# How a nanobody reads a strand-and-loop face on a DUF3168 protein

## The target and its site

The target is a DUF3168 domain-containing protein from unclassified Acidithiobacillales, a family named for its lack of an assigned function. The chain modelled here may be one domain of a longer protein.

Target sequence: MTLEEAIRGVLIASGAVGVRIEQRINPVGEAVDRELPAIVYERISGPHDYTSDGDAGHYVVRLQLTCLADNYDDAVGLALMVKTVLTSYVGQVENITIQHIAIDNELDLPIGRADNEQSMAFGRVLDIIVWHT

The binder is a nanobody, a single antibody domain that presents three variable loops, CDR1, CDR2 and CDR3. Both chains are numbered sequentially from their first residue, not by an antibody scheme.

Starting binder sequence: QVQLVETGGGLVQAGGSLRLSCATSGFTLSRSITGWYRQAPGKERELVASINIYGNTNYADSVKGRFTISRDNAKNTISLEMNSLKPDDTAVYYCNILDVDDPDSNNWGQGTQVTVSS

Predicted structure:
């Protein structure tokens, strides 16, 4: 199981987030229904991100979670619930032990996303850092 | 500049107890994920216990109920109380510090040997 799948499972199983989005947490670019609210996730990397620590067997991973809704306040509210669920989470999901999750950055998606059918969707983007084994 | 020194290892009979201590300097422990790992001969290093910056703990299933991790930020120490020791707990135990404000950081001590005789 990947870390992304573990994070997805934590969010779906949470009462606060899971009630709002049900199963609507998917990788960026996956063709799924367009019902809102929803979360899109993507592993991001930079010159200092590591997915392996060699001998130690622990990892530091950056993920981007985009919280989407049909109005601004609902996107912000979903993002707040996601932050609360993830930053309080410590535990094991199958073979992955999550030691800590921090919020690295938070920002709005630009208004008017590319296309006329989707121009009014609102998004709040969370960049998170996950320490896990 | 930074130091981690483990102490408290040794030889103990099965069912006995040991307390490991990690003296640290050059770290802000209140902003660090701290923990104990162990490595037996021919095996990969494994997490034994950790504390995140909020004080939340993880334990390996094999040690739950027997081991207790603690951290004293004022004294710059990380401790592992080990009770009801088993021969399978025999390993080199390492202290580890991960600074959440520097995600590339990863700091290990030299290790201390724990040997549990049957």
């Amino acid at each position: 199981m990947t870390l992304e799948e573990a994070i997805r499972g934590v969010l779906i199983a949470s009462g606060a987030v899971g009630v709002r989005i049900e199963q609507r947490i998917n990788p960026v670019g996956e063709a799924v229904d367009r019902e809102l609210p929803a979360i899109v996730y993507e592993r991001i990397s930079g010159p200092h991100d590591y997915t392996s620590d060699g001998d130690a067997g622990h990892y530091v991973v950056r993920l981007q979670l985009t919280c989407l809704a049909d109005n601004y306040d609902d996107a912000v509210g979903l993002a707040l619930m996601v932050k609360t669920v993830l930053t309080s989470y410590v535990g094991q999901v199958e073979n992955i032990t999550i030691q800590h999750i921090a919020i690295d950055n938070e920002l709005d998606l630009p208004i008017g996303r590319a296309d006329n059918e989707q121009s009014m969707a609102f998004g709040r983007v969370l960049d998170i850092i996950v320490w896990h084994t | 500049q930074v130091q981690l020194v483990e102490t408290g290892g040794g030889l103990v009979q099965a069912g006995g107890s040991l307390r490991l201590s990690c003296a640290t300097s050059g770290f802000t422990l209140s902003r660090s994920i701290t923990g104990w790992y162990r490595q037996a001969p021919g095996k990969e290093r494994e997490l034994v216990a950790s504390i995140n910056i909020y004080g939340n703990t993880n334990y390996a299933d094999s040690v739950k109920g027997r081991f207790t991790i603690s951290r004293d930020n004022a004294k710059n120490t990380i401790s592992l109380e080990m009770n009801s020791l088993k021969p399978d707990d025999t390993a080199v135990y390492y202290c580890n510090i991960l600074d959440v404000d520097d995600p590339d950081s990863n700091n290990w001590g030299q290790g201390t040997q724990v040997t549990v005789s049957s």

All structures were predicted, and each change in binding was a computational model's judgement of a predicted interface, not a measurement. Whether any of these designs really binds is unknown.

The starting nanobody was modelled against a face built mostly from β-strands, with target residues Thr97, Ile98, Gln99, His100, Trp131 and Thr133, and edged by loops carrying Ala56, His58 and Val90. Binder CDR2 lay along His100, Val90 and Thr97. Binder CDR3 covered Trp131 and reached His58, while Ile33 of CDR1 sat between His100 and Trp131. Framework residues Tyr37, Leu47 and Trp108 filled in around Gln99, Thr133 and Ala56.

## CDR2 and CDR1 beside His100

Trial 1 made the mutation N52M in CDR2. In the parent sequence, binder Asn52 lay against the target's His100 and hydrogen-bonded to it. Introduced into this binder, N52M was predicted to be a severe setback for binding, and the parent sequence was kept. The model no longer settled on a reliable placement, so there were no new contacts to read. Methionine is longer than asparagine and has no amide with which to replace the hydrogen bond, which probably counted against it.

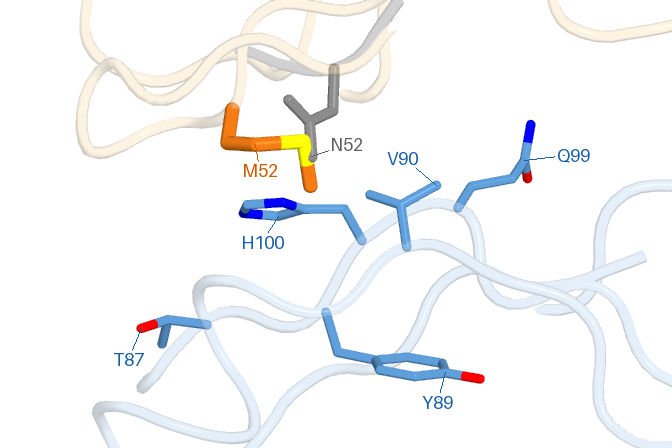
Close-up of N52M, with the old side chain in gray, the new one in orange and target residues including Val90, Gln99 and His100 in blue. Each close-up shows one of several predicted models, with close polar atoms joined by dashes; the description keeps to bonds found in a majority of the models.

Trial 2 turned to CDR1 with T34S. Binder Thr34 made no lasting contact with the target. The outcome for binding was predicted to be essentially no change, and the mutation was not carried forward. Ser34 did not touch the target either. Exchanging one small hydroxyl residue for another, away from the contact surface, would be expected to matter little.

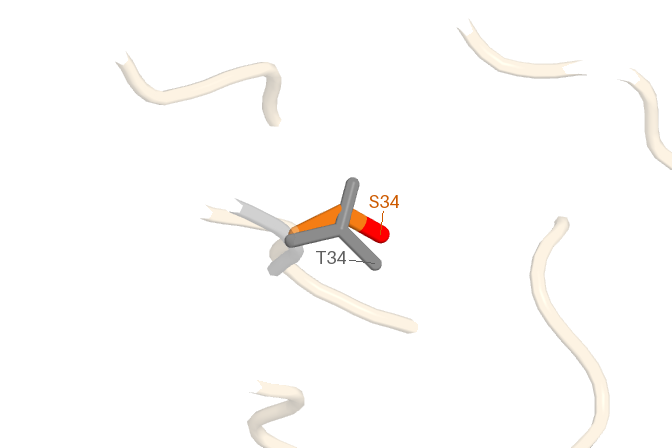
Close-up of T34S, where no target residue is close enough to be drawn.

## CDR3 over Trp131 and His58

Trial 3 paired two CDR3 mutations, L98P + N106D. Binder Leu98 rested on the target's His58 and Trp131, while Asn106 only grazed His58. What the pair did to binding, by prediction, was weaken it drastically, so the parent sequence stayed. No dependable pose remained to show what either new residue touched. Proline is rigid and may have disturbed the loop, but this trial alone could not separate the two mutations.

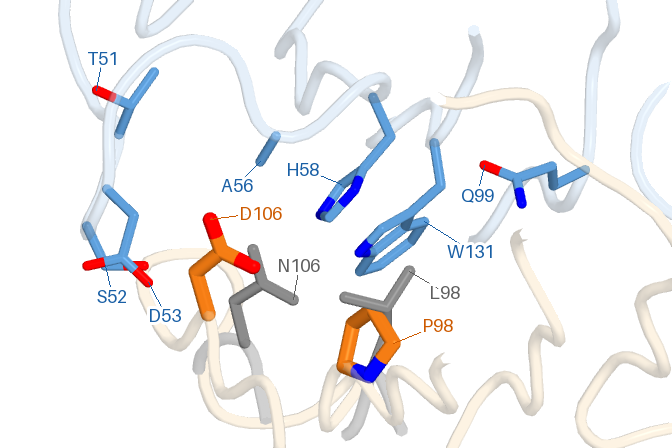
Close-up of L98P + N106D, with target residues including Ala56, His58, Gln99 and Trp131.

Trial 4 tested D104G. Binder Asp104 had only marginal contact with the target's His48, Asp49 and Tyr50. The D104G variant was predicted to bind on par with the parent sequence, which was retained. Gly104 kept a faint contact with Tyr50 alone. The aspartate seems to have contributed little here, as its slight contacts suggested.

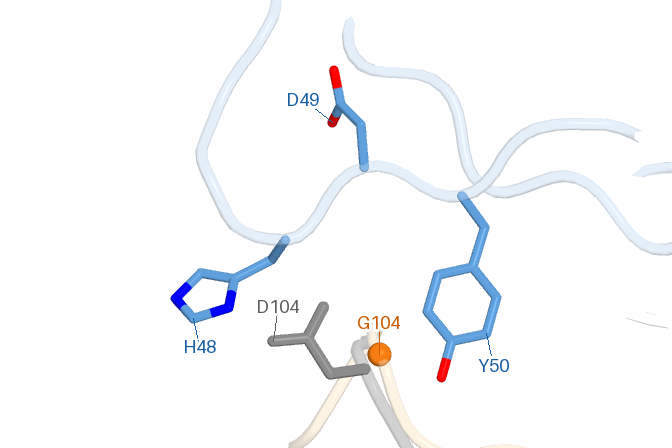
Close-up of D104G, with target residues His48, Asp49 and Tyr50.

Trial 5 made V100L. Binder Val100 sat against the target's Trp131. Introduced into this binder, V100L was predicted to be a major setback for binding, and it was dropped. The modelled interface lost its definition, leaving no contacts to compare. Leucine is just as greasy as valine but larger, so the likelier problem is room beside the tryptophan rather than polarity.

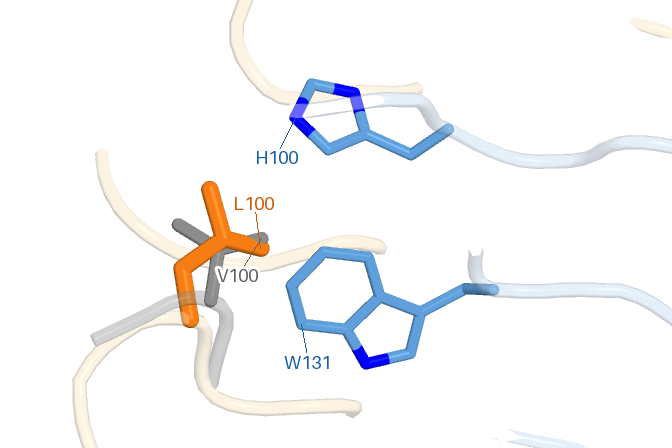
Close-up of V100L, with target residues His100 and Trp131.

## CDR2 again, and the CDR3 proline

Trial 6 returned to binder Asn52 with N52Q. As before, the parent residue both touched and hydrogen-bonded to the target's His100. The outcome for binding was a steep predicted decline, and Asn52 was kept. Again, no trustworthy placement emerged. Glutamine carries the same amide as asparagine on a longer side chain, so keeping the chemistry was not enough. Added length is the feature it shares with the methionine of trial 1, and is a plausible common cause.

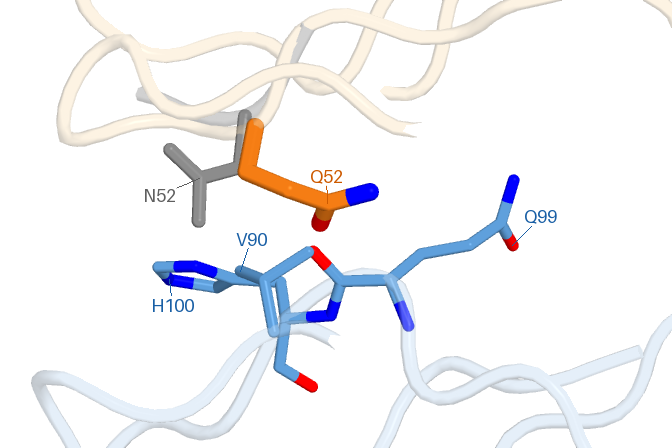
Close-up of N52Q, laid onto the earlier design's pose, with target residues Val90, Gln99 and His100.

Trial 7 joined N58D in CDR2 to P103G in CDR3. Binder Asn58 lay against the target's Thr97 and hydrogen-bonded to the backbone of Ile98; binder Pro103 covered part of Trp131. What N58D + P103G did to binding, by prediction, was weaken it heavily, and neither mutation was carried forward. The model gave no reliable contacts for Asp58 or Gly103. A charge placed near Val90 and Thr97, and the loss of a nonpolar side chain over Trp131, are both reasonable suspects, but the trial does not divide the blame.

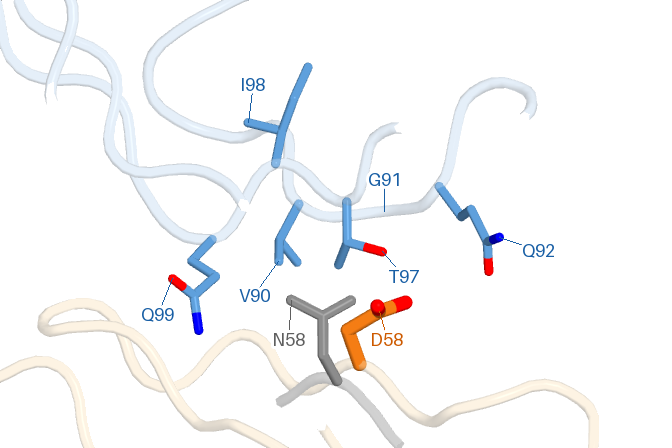
Close-up of N58D from the N58D + P103G variant, with target residues including Val90, Gly91, Thr97 and Ile98.

## CDR1, CDR3 and CDR2 around the aromatic patch

Trial 8 made I33V. Binder Ile33 bridged the target's His100 and Trp131. The I33V variant was predicted to show far weaker binding than the parent sequence, which stayed in place. No settled pose was available to show where Val33 went. Valine is one carbon smaller, and so may fill the space between the two target rings less well.

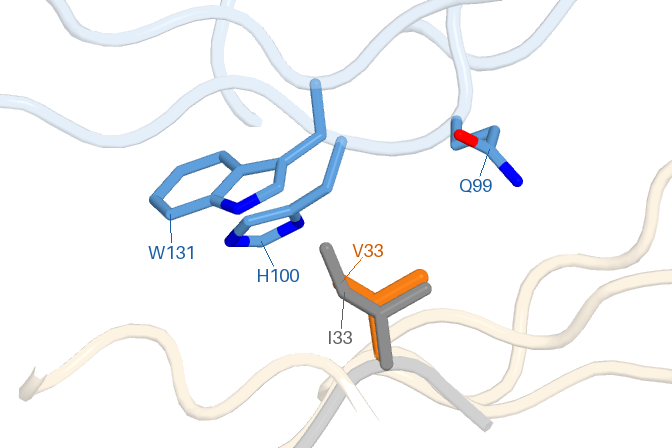
Close-up of I33V, with target residues Gln99, His100 and Trp131.

Trial 9 combined P103G + D104L in CDR3. Binder Pro103 lay on the target's Trp131, and Asp104 brushed His48, Asp49 and Tyr50. Introduced into this binder, P103G + D104L was predicted to be a very large setback for binding, and the parent sequence was kept. Neither Gly103 nor Leu104 could be assigned contacts with any assurance. The loss of proline's nonpolar surface is again a candidate, as in trial 7, though P103G was accompanied by another mutation both times.

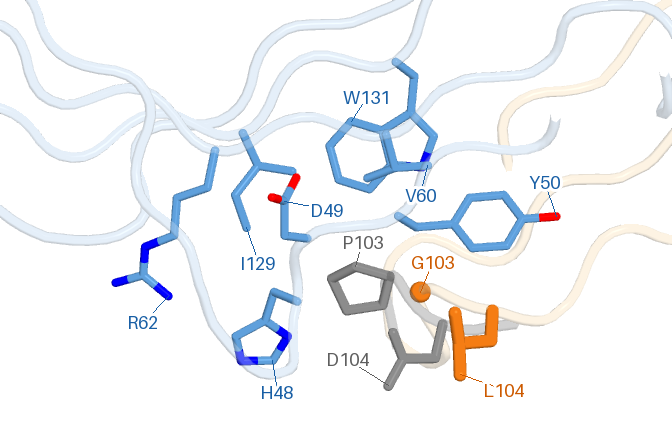
Close-up of P103G + D104L, with target residues including Asp49, Tyr50, Val60 and Trp131.

Trial 10 made Y54S in CDR2. Binder Tyr54 lay against the target's His100. The outcome for binding was a sharp predicted decline, and Tyr54 remained. The model found no firm placement for the variant. Serine has no ring and cannot cover the histidine as tyrosine did, which probably explains much of the loss.

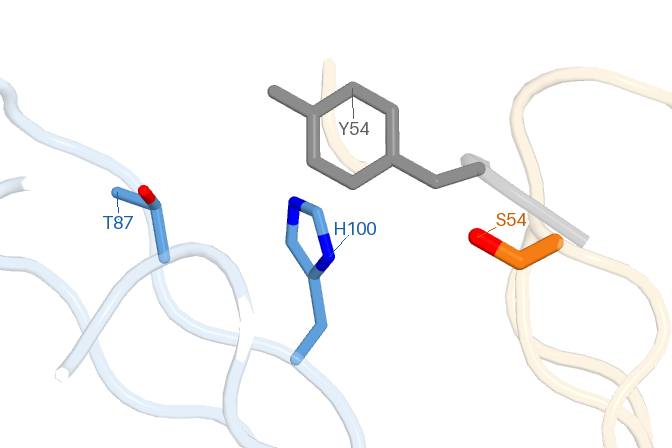
Close-up of Y54S, with target residues Thr87 and His100.

## The CDR3 positions facing His58

Trial 11 made N106D by itself. Binder Asn106 had only a glancing contact with the target's His58. What N106D did to binding, by prediction, was strengthen it, and the mutation was carried into the parent sequence. Asp106 now hydrogen-bonded to His58. Elsewhere, binder Tyr37 came up against target Gly57, while binder Asn52 lost its hydrogen bond to His100. An acidic side chain is a good partner for histidine, which probably favored the change. The result also shifts suspicion in trial 3 towards L98P, or towards the pairing.

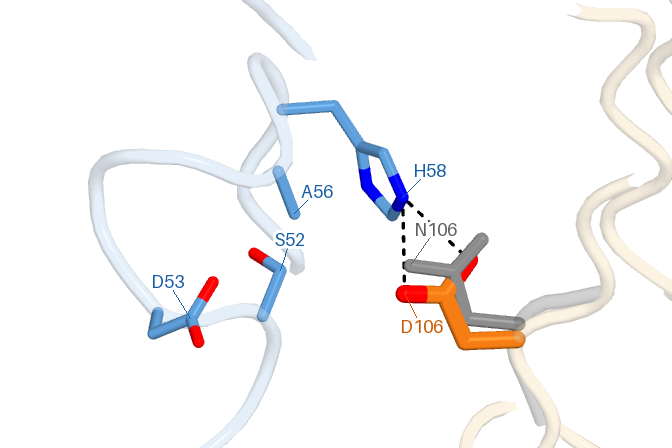
Close-up of N106D, with target residues Ser52, Asp53, Ala56 and His58.

Trial 12 combined S50R in CDR2 with D106I in CDR3. Binder Ser50 barely met the target's Gln99, and Asp106 held its new hydrogen bond to His58. The S50R + D106I variant was predicted to show much weaker binding than the parent sequence, which was kept. No reliable contacts could be read for either replacement. Isoleucine cannot make the side-chain hydrogen bond that aspartate made, and arginine is far bulkier than serine; either could have contributed.

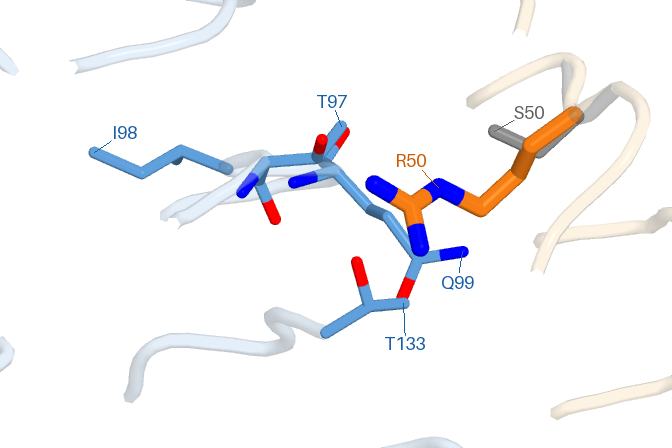
Close-up of S50R from the S50R + D106I variant, laid onto the earlier design's pose, with target residues Thr97, Ile98, Gln99 and Thr133.

Trial 13 made L98R. Binder Leu98 sat on the target's His58 and Trp131. Introduced into this binder, L98R was predicted to be an improvement for binding, and it joined N106D in the parent sequence. Arg98 kept both contacts and added a hydrogen bond to Gln99. Binder Tyr37 gained a hydrogen bond to His58 but left Gly57, Asn52 regained its bond to His100, and Leu47 lost touch with Thr133. Arginine's long, polar-tipped side chain probably let it cover the rings and satisfy Gln99 together.

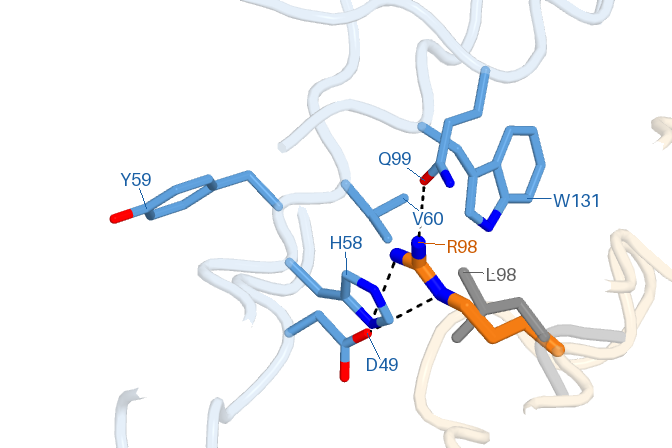
Close-up of L98R, with target residues including His58, Val60, Gln99 and Trp131.

## Fine detail in CDR2 and CDR1

Trial 14 made Y54F. Binder Tyr54 still lay against the target's His100. The outcome for binding was predicted to be no appreciable change, and tyrosine was retained. Phe54 kept the same contact with His100. Read beside trial 10, this suggests that the ring matters at this position and the hydroxyl adds little.

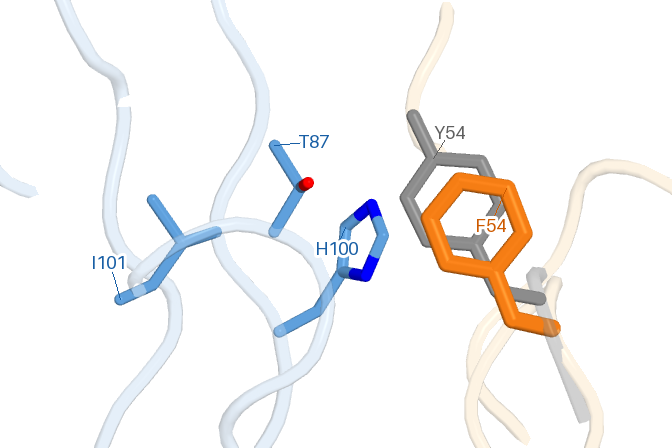
Close-up of Y54F, with target residues Thr87, His100 and Ile101.

Trial 15 paired I33V in CDR1 with S105E in CDR3. Binder Ile33 touched the target's His100 and Trp131, while Ser105 had no steady contact. What I33V + S105E did to binding, by prediction, was weaken it, though less drastically than I33V had in trial 8. The parent sequence was kept. Val33 held on to His100 but lost Trp131, and Glu105 touched nothing steadily. The smaller side chain again looks a likely cause, although any effect of the added negative charge was not isolated.

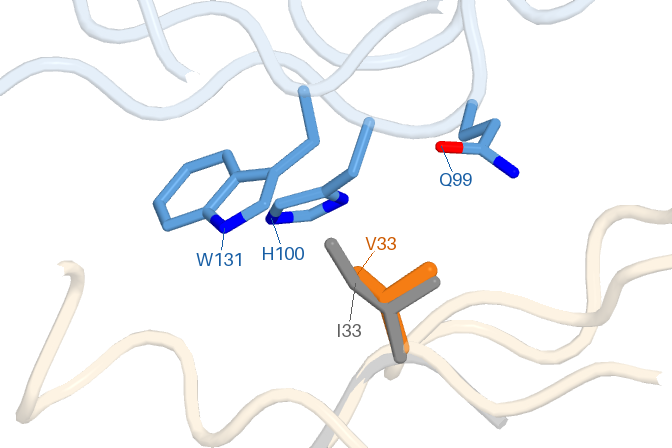
Close-up of I33V from the I33V + S105E variant, with target residues Gln99, His100 and Trp131.

## CDR2 and CDR3 at the edges of the sheet

Trial 16 combined N58L in CDR2 with P103I in CDR3. Binder Asn58 touched the target's Val90 and Thr97 and hydrogen-bonded to the backbone of Gly91 and Ile98; Pro103 lay on Trp131. The N58L + P103I variant was predicted to show stronger binding than the parent sequence, and both mutations were carried forward. Leu58 gave up the hydrogen bonds but lay against Val90, Gly91 and Thr97. Ile103 moved to Val60, and its backbone hydrogen-bonded to Tyr50. Binder Leu47 also met Gln99. Nonpolar side chains suit the two valines, a likely part of the gain, but the mutations were not tested apart.

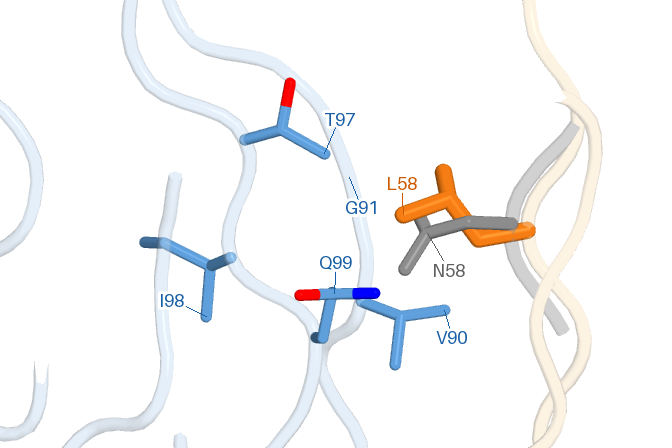
Close-up of N58L from the N58L + P103I variant, with target residues Val90, Gly91, Thr97, Ile98 and Gln99.

This was the best design of the run, predicted to bind far better than the starting nanobody. It carries N58L, L98R, P103I and N106D.

Final binder sequence: QVQLVETGGGLVQAGGSLRLSCATSGFTLSRSITGWYRQAPGKERELVASINIYGNTLYADSVKGRFTISRDNAKNTISLEMNSLKPDDTAVYYCNIRDVDDIDSDNWGQGTQVTVSS

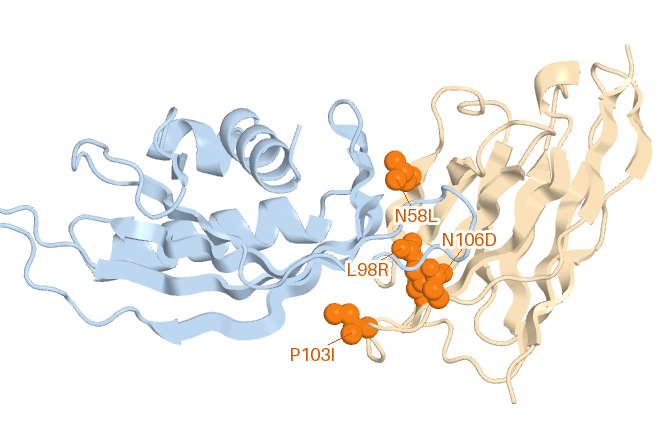
The whole final complex, with the target in pale blue, the binder in pale orange and the side chains that differ from the start as orange spheres.

## What this target wants from a binder

The predictions favor a binder that covers the target's His100 and Trp131 closely and offers polar partners to His58 and Gln99. At binder position 33, isoleucine was preferred to valine in both trials, though one included a second mutation. Position 54 needs an aromatic ring against His100: phenylalanine served as well as tyrosine, and serine did not. Position 52 favors asparagine, and both longer replacements fared badly. Position 100 favors valine beside Trp131 over the larger leucine.

Around His58, aspartate at position 106 was favored over asparagine, and arginine at position 98 over leucine, with a hydrogen bond to Gln99 as its likely advantage. Proline at 98 is best avoided, though it was tried only alongside N106D. Isoleucine at 106 is doubtful too, having failed together with S50R.

Leucine at 58 and isoleucine at 103 were favored as a pair, suiting the nonpolar surfaces at Val90 and Val60. Aspartate at 58 and glycine at 103 appeared only in combinations that failed, so each is a risk rather than a proven fault. Serine at 34 and glycine at 104 were tolerated, and such small replacements offer little leverage there.